# A nanobody against a Streptomyces spherulation-specific family 4 protein

Target, spherulation-specific family 4 protein from Streptomyces (possibly one domain of it): MSLLVPLYIHPAEDPAAWRLLTSATGLLYGVVLNPGDGPGRSSDPAFVSAACALREAGTRVLGYVDLAYGERPGTDVRDDLDRHREWYGTDGCFLDRAPADAGELRRCRRLVRAARR

Starting nanobody, numbered sequentially along the chain: QVQLVESGGGVVQPGRSLRLSCAASGSISSIDEMGWYRQAPGKQRELVASIDTKSGTTNYADSVKGRFTISRDNSKNTMYLQMNSLKPEDTAVYYCYAELRLRAGPGPIFIINYWGQGTQVTVSS

Here is the predicted structure of the unmutated complex.
Amino acid sequence: MSLLVPLYIHPAEDPAAWRLLTSATGLLYGVVLNPGDGPGRSSDPAFVSAACALREAGTRVLGYVDLAYGERPGTDVRDDLDRHREWYGTDGCFLDRAPADAGELRRCRRLVRAARR
Amino acid sequence: QVQLVESGGGVVQPGRSLRLSCAASGSISSIDEMGWYRQAPGKQRELVASIDTKSGTTNYADSVKGRFTISRDNSKNTMYLQMNSLKPEDTAVYYCYAELRLRAGPGPIFIINYWGQGTQVTVSS
């Protein structure tokens, strides 16, 4: 059984929880990073270090991105995806509040594809 | 888990063709999209072609339209990239990728990416 863990706690606030996650890598699909409703405004060294530890342990790191049911500008969504990749080395994402409409969902997937580099 | 193994790369003259293969194994019935990215020296990785595993819908970079064709053989769990009329600008490491989309209801979507090791394609006279 594999788990996906949405992680809302800053590494400095609960270092033991983060050490536990790095030791449990065989049980996880991945860990979702959400430093500040997405990647945050700037790179956070604590999250950089935590993401690096997870990746070195073999755990996938996914970036949280809110789609607001398609209401967020595509450029903002793309910036979030790019920041996650650049700052934390994510290779995947968690798309919150995804639109139900198939057309809007295809648009979101195109943004994800374009940000995948 | 999904494992991807590329083959078919090599050195060819301009104007010639190559066919890349990507064999997928593991939990492959859940893969939603497969495709190819490439990375030339000093450049960022870029999409070349993709195929939706359910609908068969394809997408191509403008620079390869009309020359490259992506296809799948479902019976062998293998994806192909037929590269015709190759140009020196096509020189790159080509990566197979697969995307898994997990949805727990009508809301959030997890997107998980898998990458192959890469295969070198060199187009040189």
């Amino acid at each position: 059984m594999s788990l996906l863990v949405p992680l809302y706690i800053h590494p400095a606030e609960d270092p033991a929880a983060w050490r536990l996650l790095t030791s449990a890598t065989g049980l996880l699909y991945g860990v979702v990073l959400n430093p500040g409703d997405g990647p945050g405004r700037s790179s956070d060294p604590a999250f950089v270090s935590a993401a690096c530890a997870l990746r070195e342990a073999g755990t996938r790191v996914l970036g949280y991105v809110d789609l607001a049911y398609g209401e967020r500008p595509g450029t903002d969504v793309r910036d979030d995806l790019d920041r996650h990749r650049e700052w934390y080395g994510t290779d995947g994402c968690f798309l919150d509040r995804a639109p139900a409409d198939a057309g809007e969902l295809r648009r979101c997937r195109r943004l994800v594809r374009a940000a995948r580099r | 888990q999904v494992q991807l193994v590329e083959s078919g790369g090599g050195v060819v003259q301009p104007g010639r063709s190559l066919r890349l293969s990507c064999a997928a194994s593991g939990s492959i019935s859940s893969i939603d999209e497969m495709g190819w990215y490439r990375q030339a020296p000093g450049k960022q990785r870029e999409l070349v072609a993709s195929i939706d595993t359910k609908s068969g819908t394809t997408n191509y970079a403008d620079s390869v339209k009309g020359r490259f064709t992506i296809s799948r053989d479902n019976s062998k769990n293998t994806m192909y990239l037929q590269m015709n009329s190759l140009k020196p600008e096509d020189t790159a490491v080509y990566y197979c990728y697969a995307e898994l989309r997990l949805r727990a209801g009508p809301g959030p979507i997890f997107i998980i990416n898998y990458w192959g090791q890469g295969t070198q394609v060199t187009v040189s006279s």

All structures and binding outcomes described here come from computation rather than measurement.

## CDR3 and the target's strands

The first trial changes I to Y at position 109 and F to E at position 110, both in CDR3, and the pair is disfavored by the calculation. In the starting design, I109 forms a backbone hydrogen bond with target L95 and rests against target A98 and L105, while F110 lies on target L4, V32 and F94. The variant has no reliable predicted placement, so its contacts cannot be read. A charge on this nonpolar surface is plausibly costly, but the two substitutions cannot be separated.

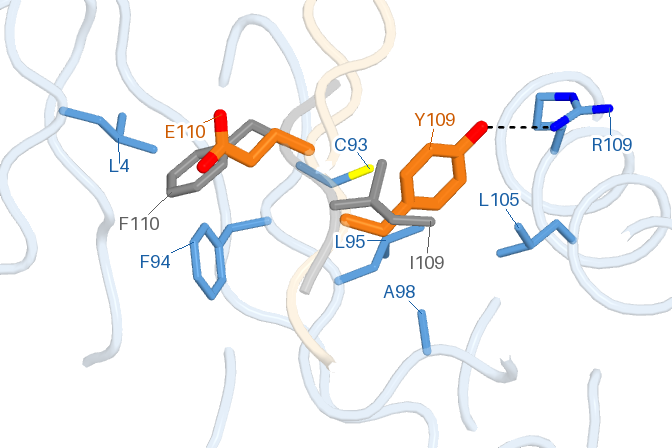
I to Y at position 109 and F to E at position 110 near target L4, F94, L95 and A98, with old side chains gray, new ones orange and target residues blue. Here and below, any dashes link polar atoms that lie close in one sampled model; a bond that most other predictions lack is treated as absent in the text.

Trial 2 changes F to V at position 110 and is predicted to improve binding. Valine gives up target V32 but still touches L4 and F94. A compact, β-branched residue may fit more easily here, and it suits an extended chain running alongside a target strand. This becomes the best design so far.

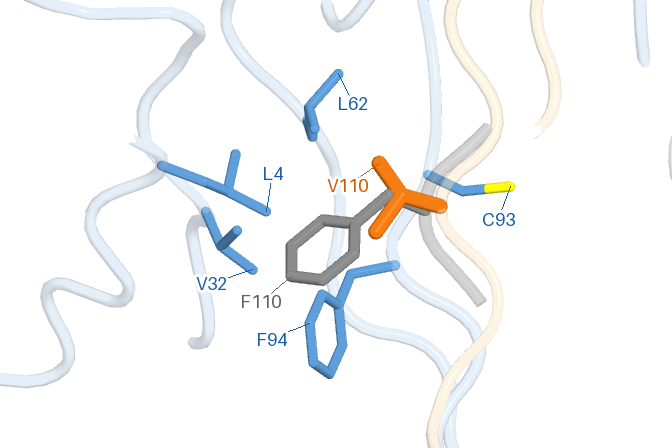
F to V at position 110, with target L4, V32 and F94.

Trial 3 combines P to I at position 108 with I to V at position 112, giving a better predicted binder. Isoleucine keeps the proline's contact with target F94, while the shorter valine leaves target Y29 and L62 and stays against R60. Nearby, binder G107 gains backbone hydrogen bonds to target R97 and A98. Removing proline may let the loop pair further along the target, although neither substitution is tested alone. Both are carried forward.

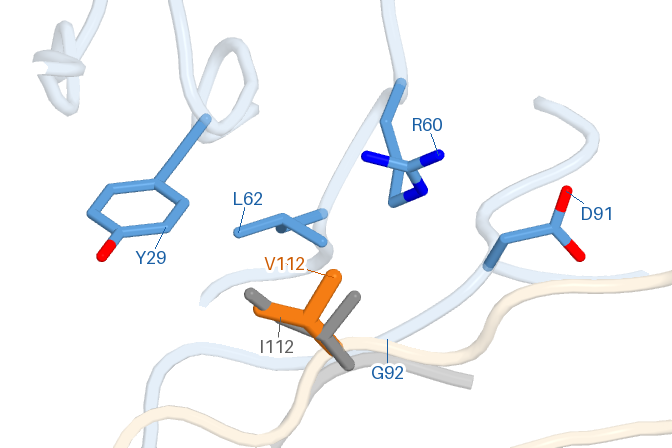
I to V at position 112, with target Y29, R60 and L62.

## The ends and middle of CDR3

With N to E at position 113 and Y to F at position 114, trial 4 ranks about level with the best design so far. The glutamate forms salt bridges with target R85 and R116, but the asparagine's backbone hydrogen bond to target R60 disappears, as does the bond from binder Y37 to target R116. Phenylalanine leans on target R60 as tyrosine does. The gains and losses may cancel, and neither substitution is kept.

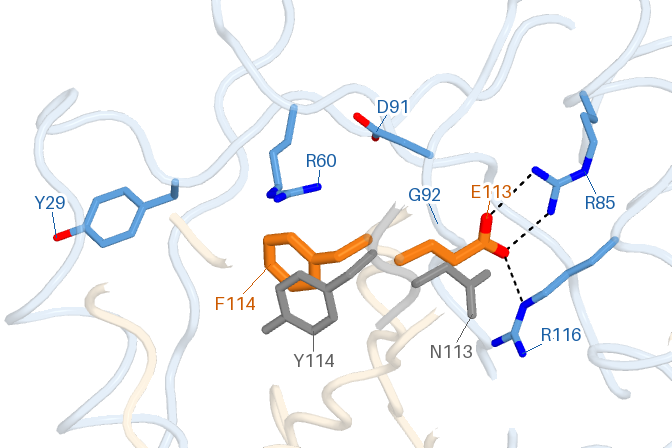
N to E at position 113 and Y to F at position 114, with target R60, R85, D91 and R116.

Trial 5 introduces Y to Q at position 97, at the base of CDR3, and G to D at position 107, and it is predicted to bind better. Glutamine stays against target R116 without the tyrosine's hydrogen bond, and binder N113 now bonds to that arginine. Aspartate preserves the glycine's backbone pairing with target R97 and A98 and adds a hydrogen bond to target Y69. Either change could account for the gain, and the pair enters the best design so far.

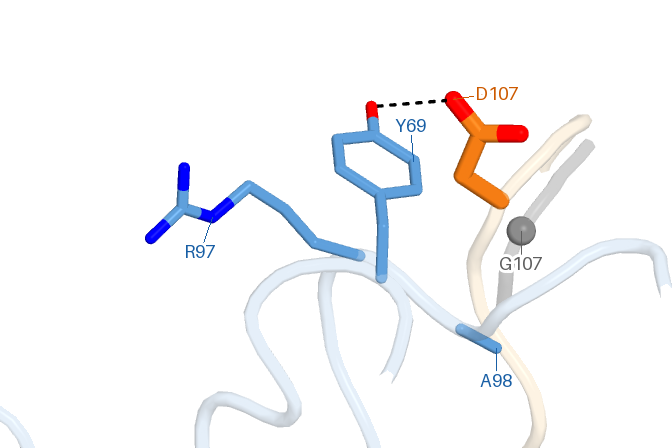
G to D at position 107, with target Y69, R97 and A98.

Trial 6 changes E to R at position 33, in CDR1, together with N to E at position 113, and it ranks far lower. Binder E33 forms a salt bridge with target R113, whereas arginine brings positive charge close to target R109 and R113. The new glutamate pairs with target R85 but loses the asparagine's hold on target R116. Since that glutamate is tolerated in trial 4, on an earlier design, repulsion at position 33 is the likelier cause.

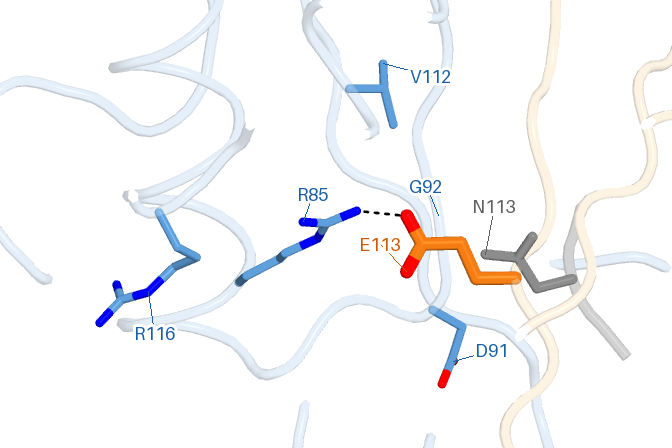
N to E at position 113, with target R85, D91 and R116.

In trial 7, V to W at position 110 is predicted to impair binding. Tryptophan reaches the same target residues as valine, L4 and F94, while framework Q44 loses its hydrogen bond to target R117. Taken with the earlier gain on replacing phenylalanine, this suggests that a large ring fits less comfortably than a small aliphatic group. Valine stays.

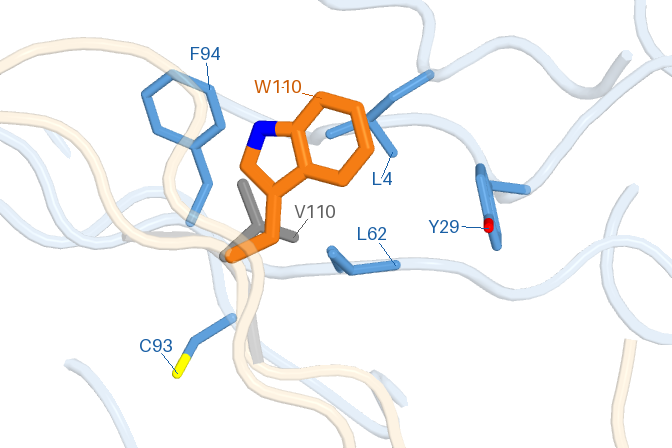
V to W at position 110, with target L4 and F94.

Trial 8 changes D back to G at position 107 and leaves predicted binding essentially unchanged. The hydrogen bond to target Y69 goes, but the backbone pairing with target R97 and A98 survives. The aspartate side chain thus seems dispensable, which points to Q97 as the main source of the gain in trial 5. The best design so far retains D107.

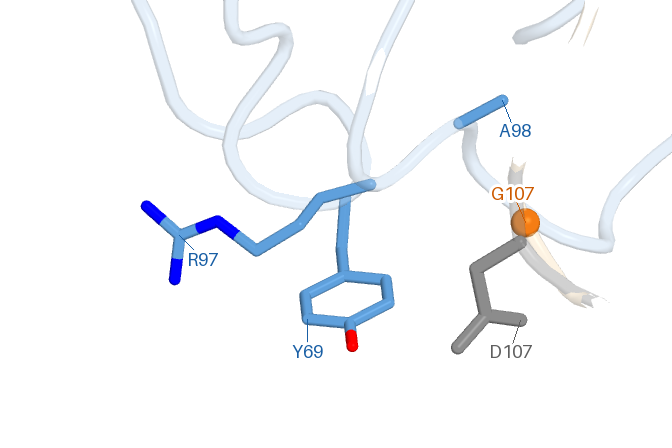
D to G at position 107, with target Y69, R97 and A98.

Trial 9, I to V at position 108, is neither favored nor disfavored by the calculation. Both side chains lie against target F94, so isoleucine's extra carbon appears to add little. The substitution is not adopted.

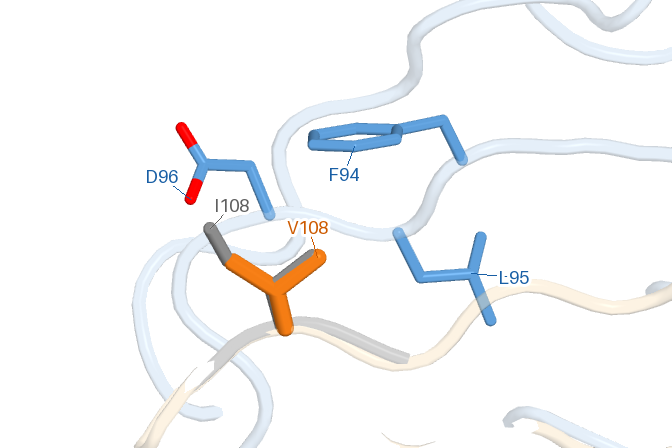
I to V at position 108, with target F94, L95 and D96.

## The target's arginine-rich helix and the flanking contacts

Trial 10 pairs E to R at position 33 with Y to F at position 114 and yields a much poorer predicted binder. Arginine again replaces the salt bridge to target R113 with a like-charge approach, and framework contacts with target R113, R116 and R117 are lost. Phenylalanine still meets target R60. Both large drops share the arginine, and both partner substitutions are tolerated in trial 4, strengthening the case against positive charge at position 33.

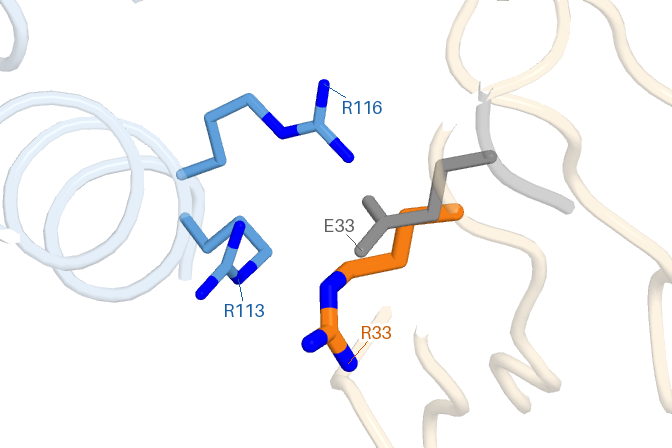
E to R at position 33, with target R113 and R116.

In trial 11, E to Y at position 33 is predicted to bind about as well as the best design so far. Tyrosine rests against target R113 in place of the salt bridge, while binder D32 pairs with target R109 and binder E99 with both R109 and R113. These neighboring acids may compensate, so position 33 apparently need not be acidic itself. E33 remains.

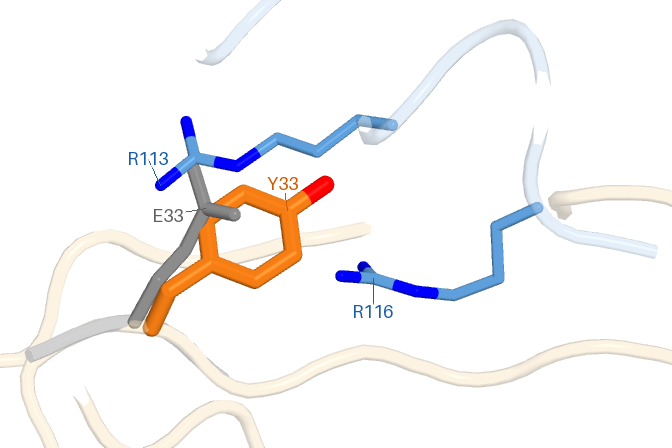
E to Y at position 33, with target R113 and R116.

Trial 12 changes A to F at position 104, in CDR3, with no clear shift in rank. Alanine only grazes target L4, and phenylalanine makes fuller contact. Meanwhile, side-chain contact with target L95 passes from binder I111 to I109. The added nonpolar surface brings no evident benefit and is not kept.

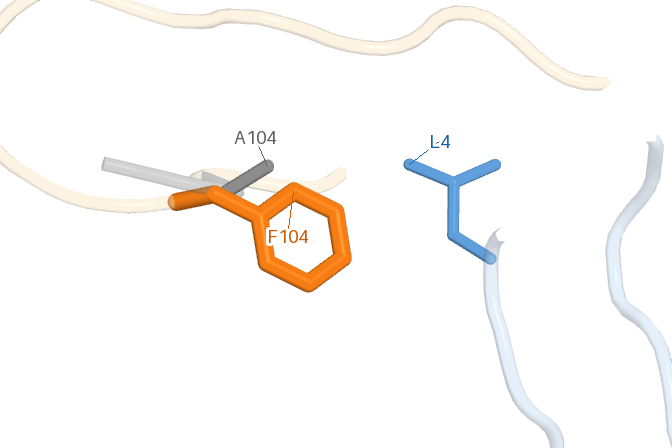
A to F at position 104, with target L4.

Trial 13 makes R to Y at position 101 and Y to F at position 114, for a comparable predicted binder. Tyrosine keeps the contact with target R109 without the like-charge repulsion, and binder D32 gains salt bridges to target R109 and R113. Phenylalanine stays on target R60, but binder L47 and I111 lose contact with target R113 and L95, respectively. Easing the repulsion yields no net gain in this pairing, which is set aside.

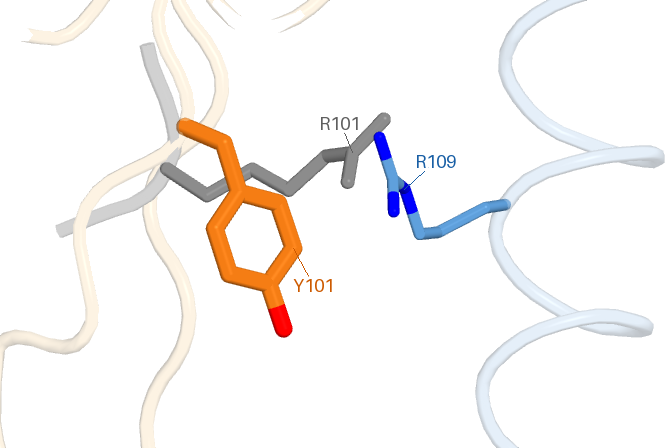
R to Y at position 101, with target R109.

In trial 14, N to Q at position 59, in CDR2, has little effect on predicted binding. Asparagine scarcely reaches target R113, whereas the longer glutamine hydrogen-bonds to it. Framework L47 loses contact with the same arginine, so one interaction may simply replace another. N59 stays.

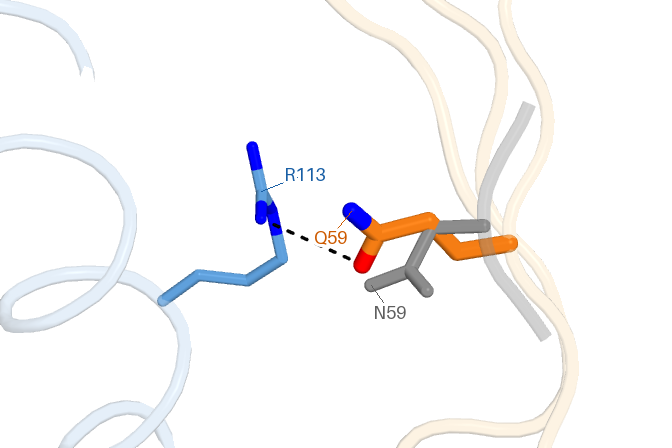
N to Q at position 59, with target R113.

## The backbone pairing of CDR3

Trial 15 changes I to W at position 109 and is predicted to bind worse. The backbone hydrogen bond to target L95 persists, but the side chain touches target L105 instead of A98. The bulky ring probably fits less well than isoleucine between this strand and the helix, although the contacts alone do not show why. Isoleucine is retained.

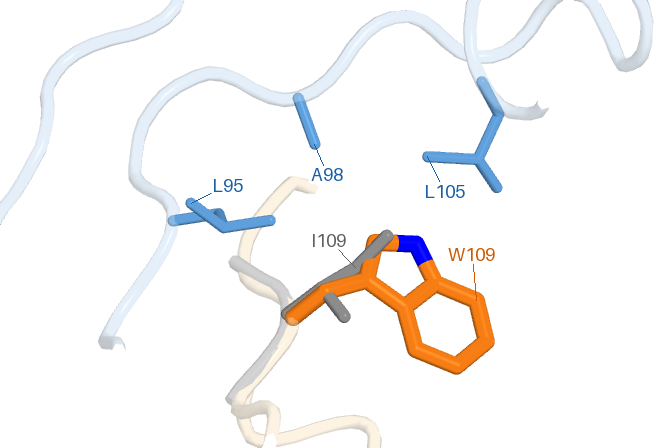
I to W at position 109, with target L95, A98 and L105.

Trial 16 combines I to K at position 109 with N to S at position 113, and it ranks lower. The nanobody adopts a different pose. Lysine leaves target L95 and A98, pairs its backbone with target C93 and lies near the like-charged target R60. Serine sits far from the asparagine's partners, target R60, D91 and R116, and bonds instead along target L95 to A98. Losing a nonpolar anchor at position 109 may unsettle the original pairing, but the serine could also contribute. Neither is kept.

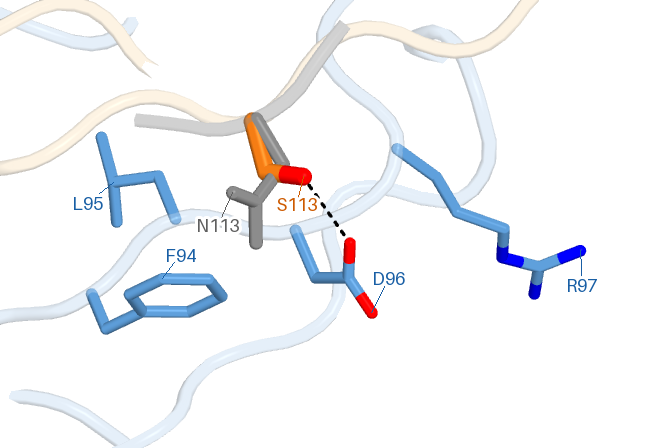
N to S at position 113, with target F94, L95, D96 and R97 and the old binder laid onto the new pose.

## The whole interface

The overall best design comes from trial 5 and carries Q97, D107, I108, V110 and V112. It is predicted to bind far better than the starting nanobody, and its interface is modelled with confidence.

Final sequence: QVQLVESGGGVVQPGRSLRLSCAASGSISSIDEMGWYRQAPGKQRELVASIDTKSGTTNYADSVKGRFTISRDNSKNTMYLQMNSLKPEDTAVYYCQAELRLRAGPDIIVIVNYWGQGTQVTVSS

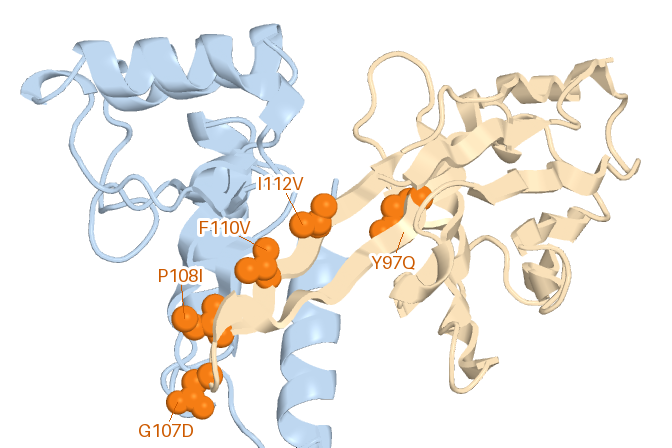
The final complex, with the target pale blue, the binder pale orange and side chains that differ from the start as orange spheres.

The predictions favor an extended CDR3 whose backbone pairs with the target: binder position 107 with R97 and A98, 109 with L95, and 111 with C93. Modest aliphatic side chains suit this stretch, with isoleucine or valine at 108, isoleucine at 109 and valine at 110. Binder I111 and V112 continue the run, although I111 is never varied and V112 is not tested alone. Tryptophan is disfavored at both 109 and 110, as are the tested pairs that put a charge at either position.

Against target R109, R113, R116 and R117, the favored surface is largely acidic or neutral. Binder E33 and E99 supply salt bridges, Y37, Q44 and N113 supply hydrogen bonds, and glutamine appears preferable to tyrosine at 97. Position 33 accepts glutamate or tyrosine, but arginine there accompanies the largest predicted losses and is the main thing to avoid. Extra side-chain contacts at positions 59, 104 and 107 bring little predicted benefit.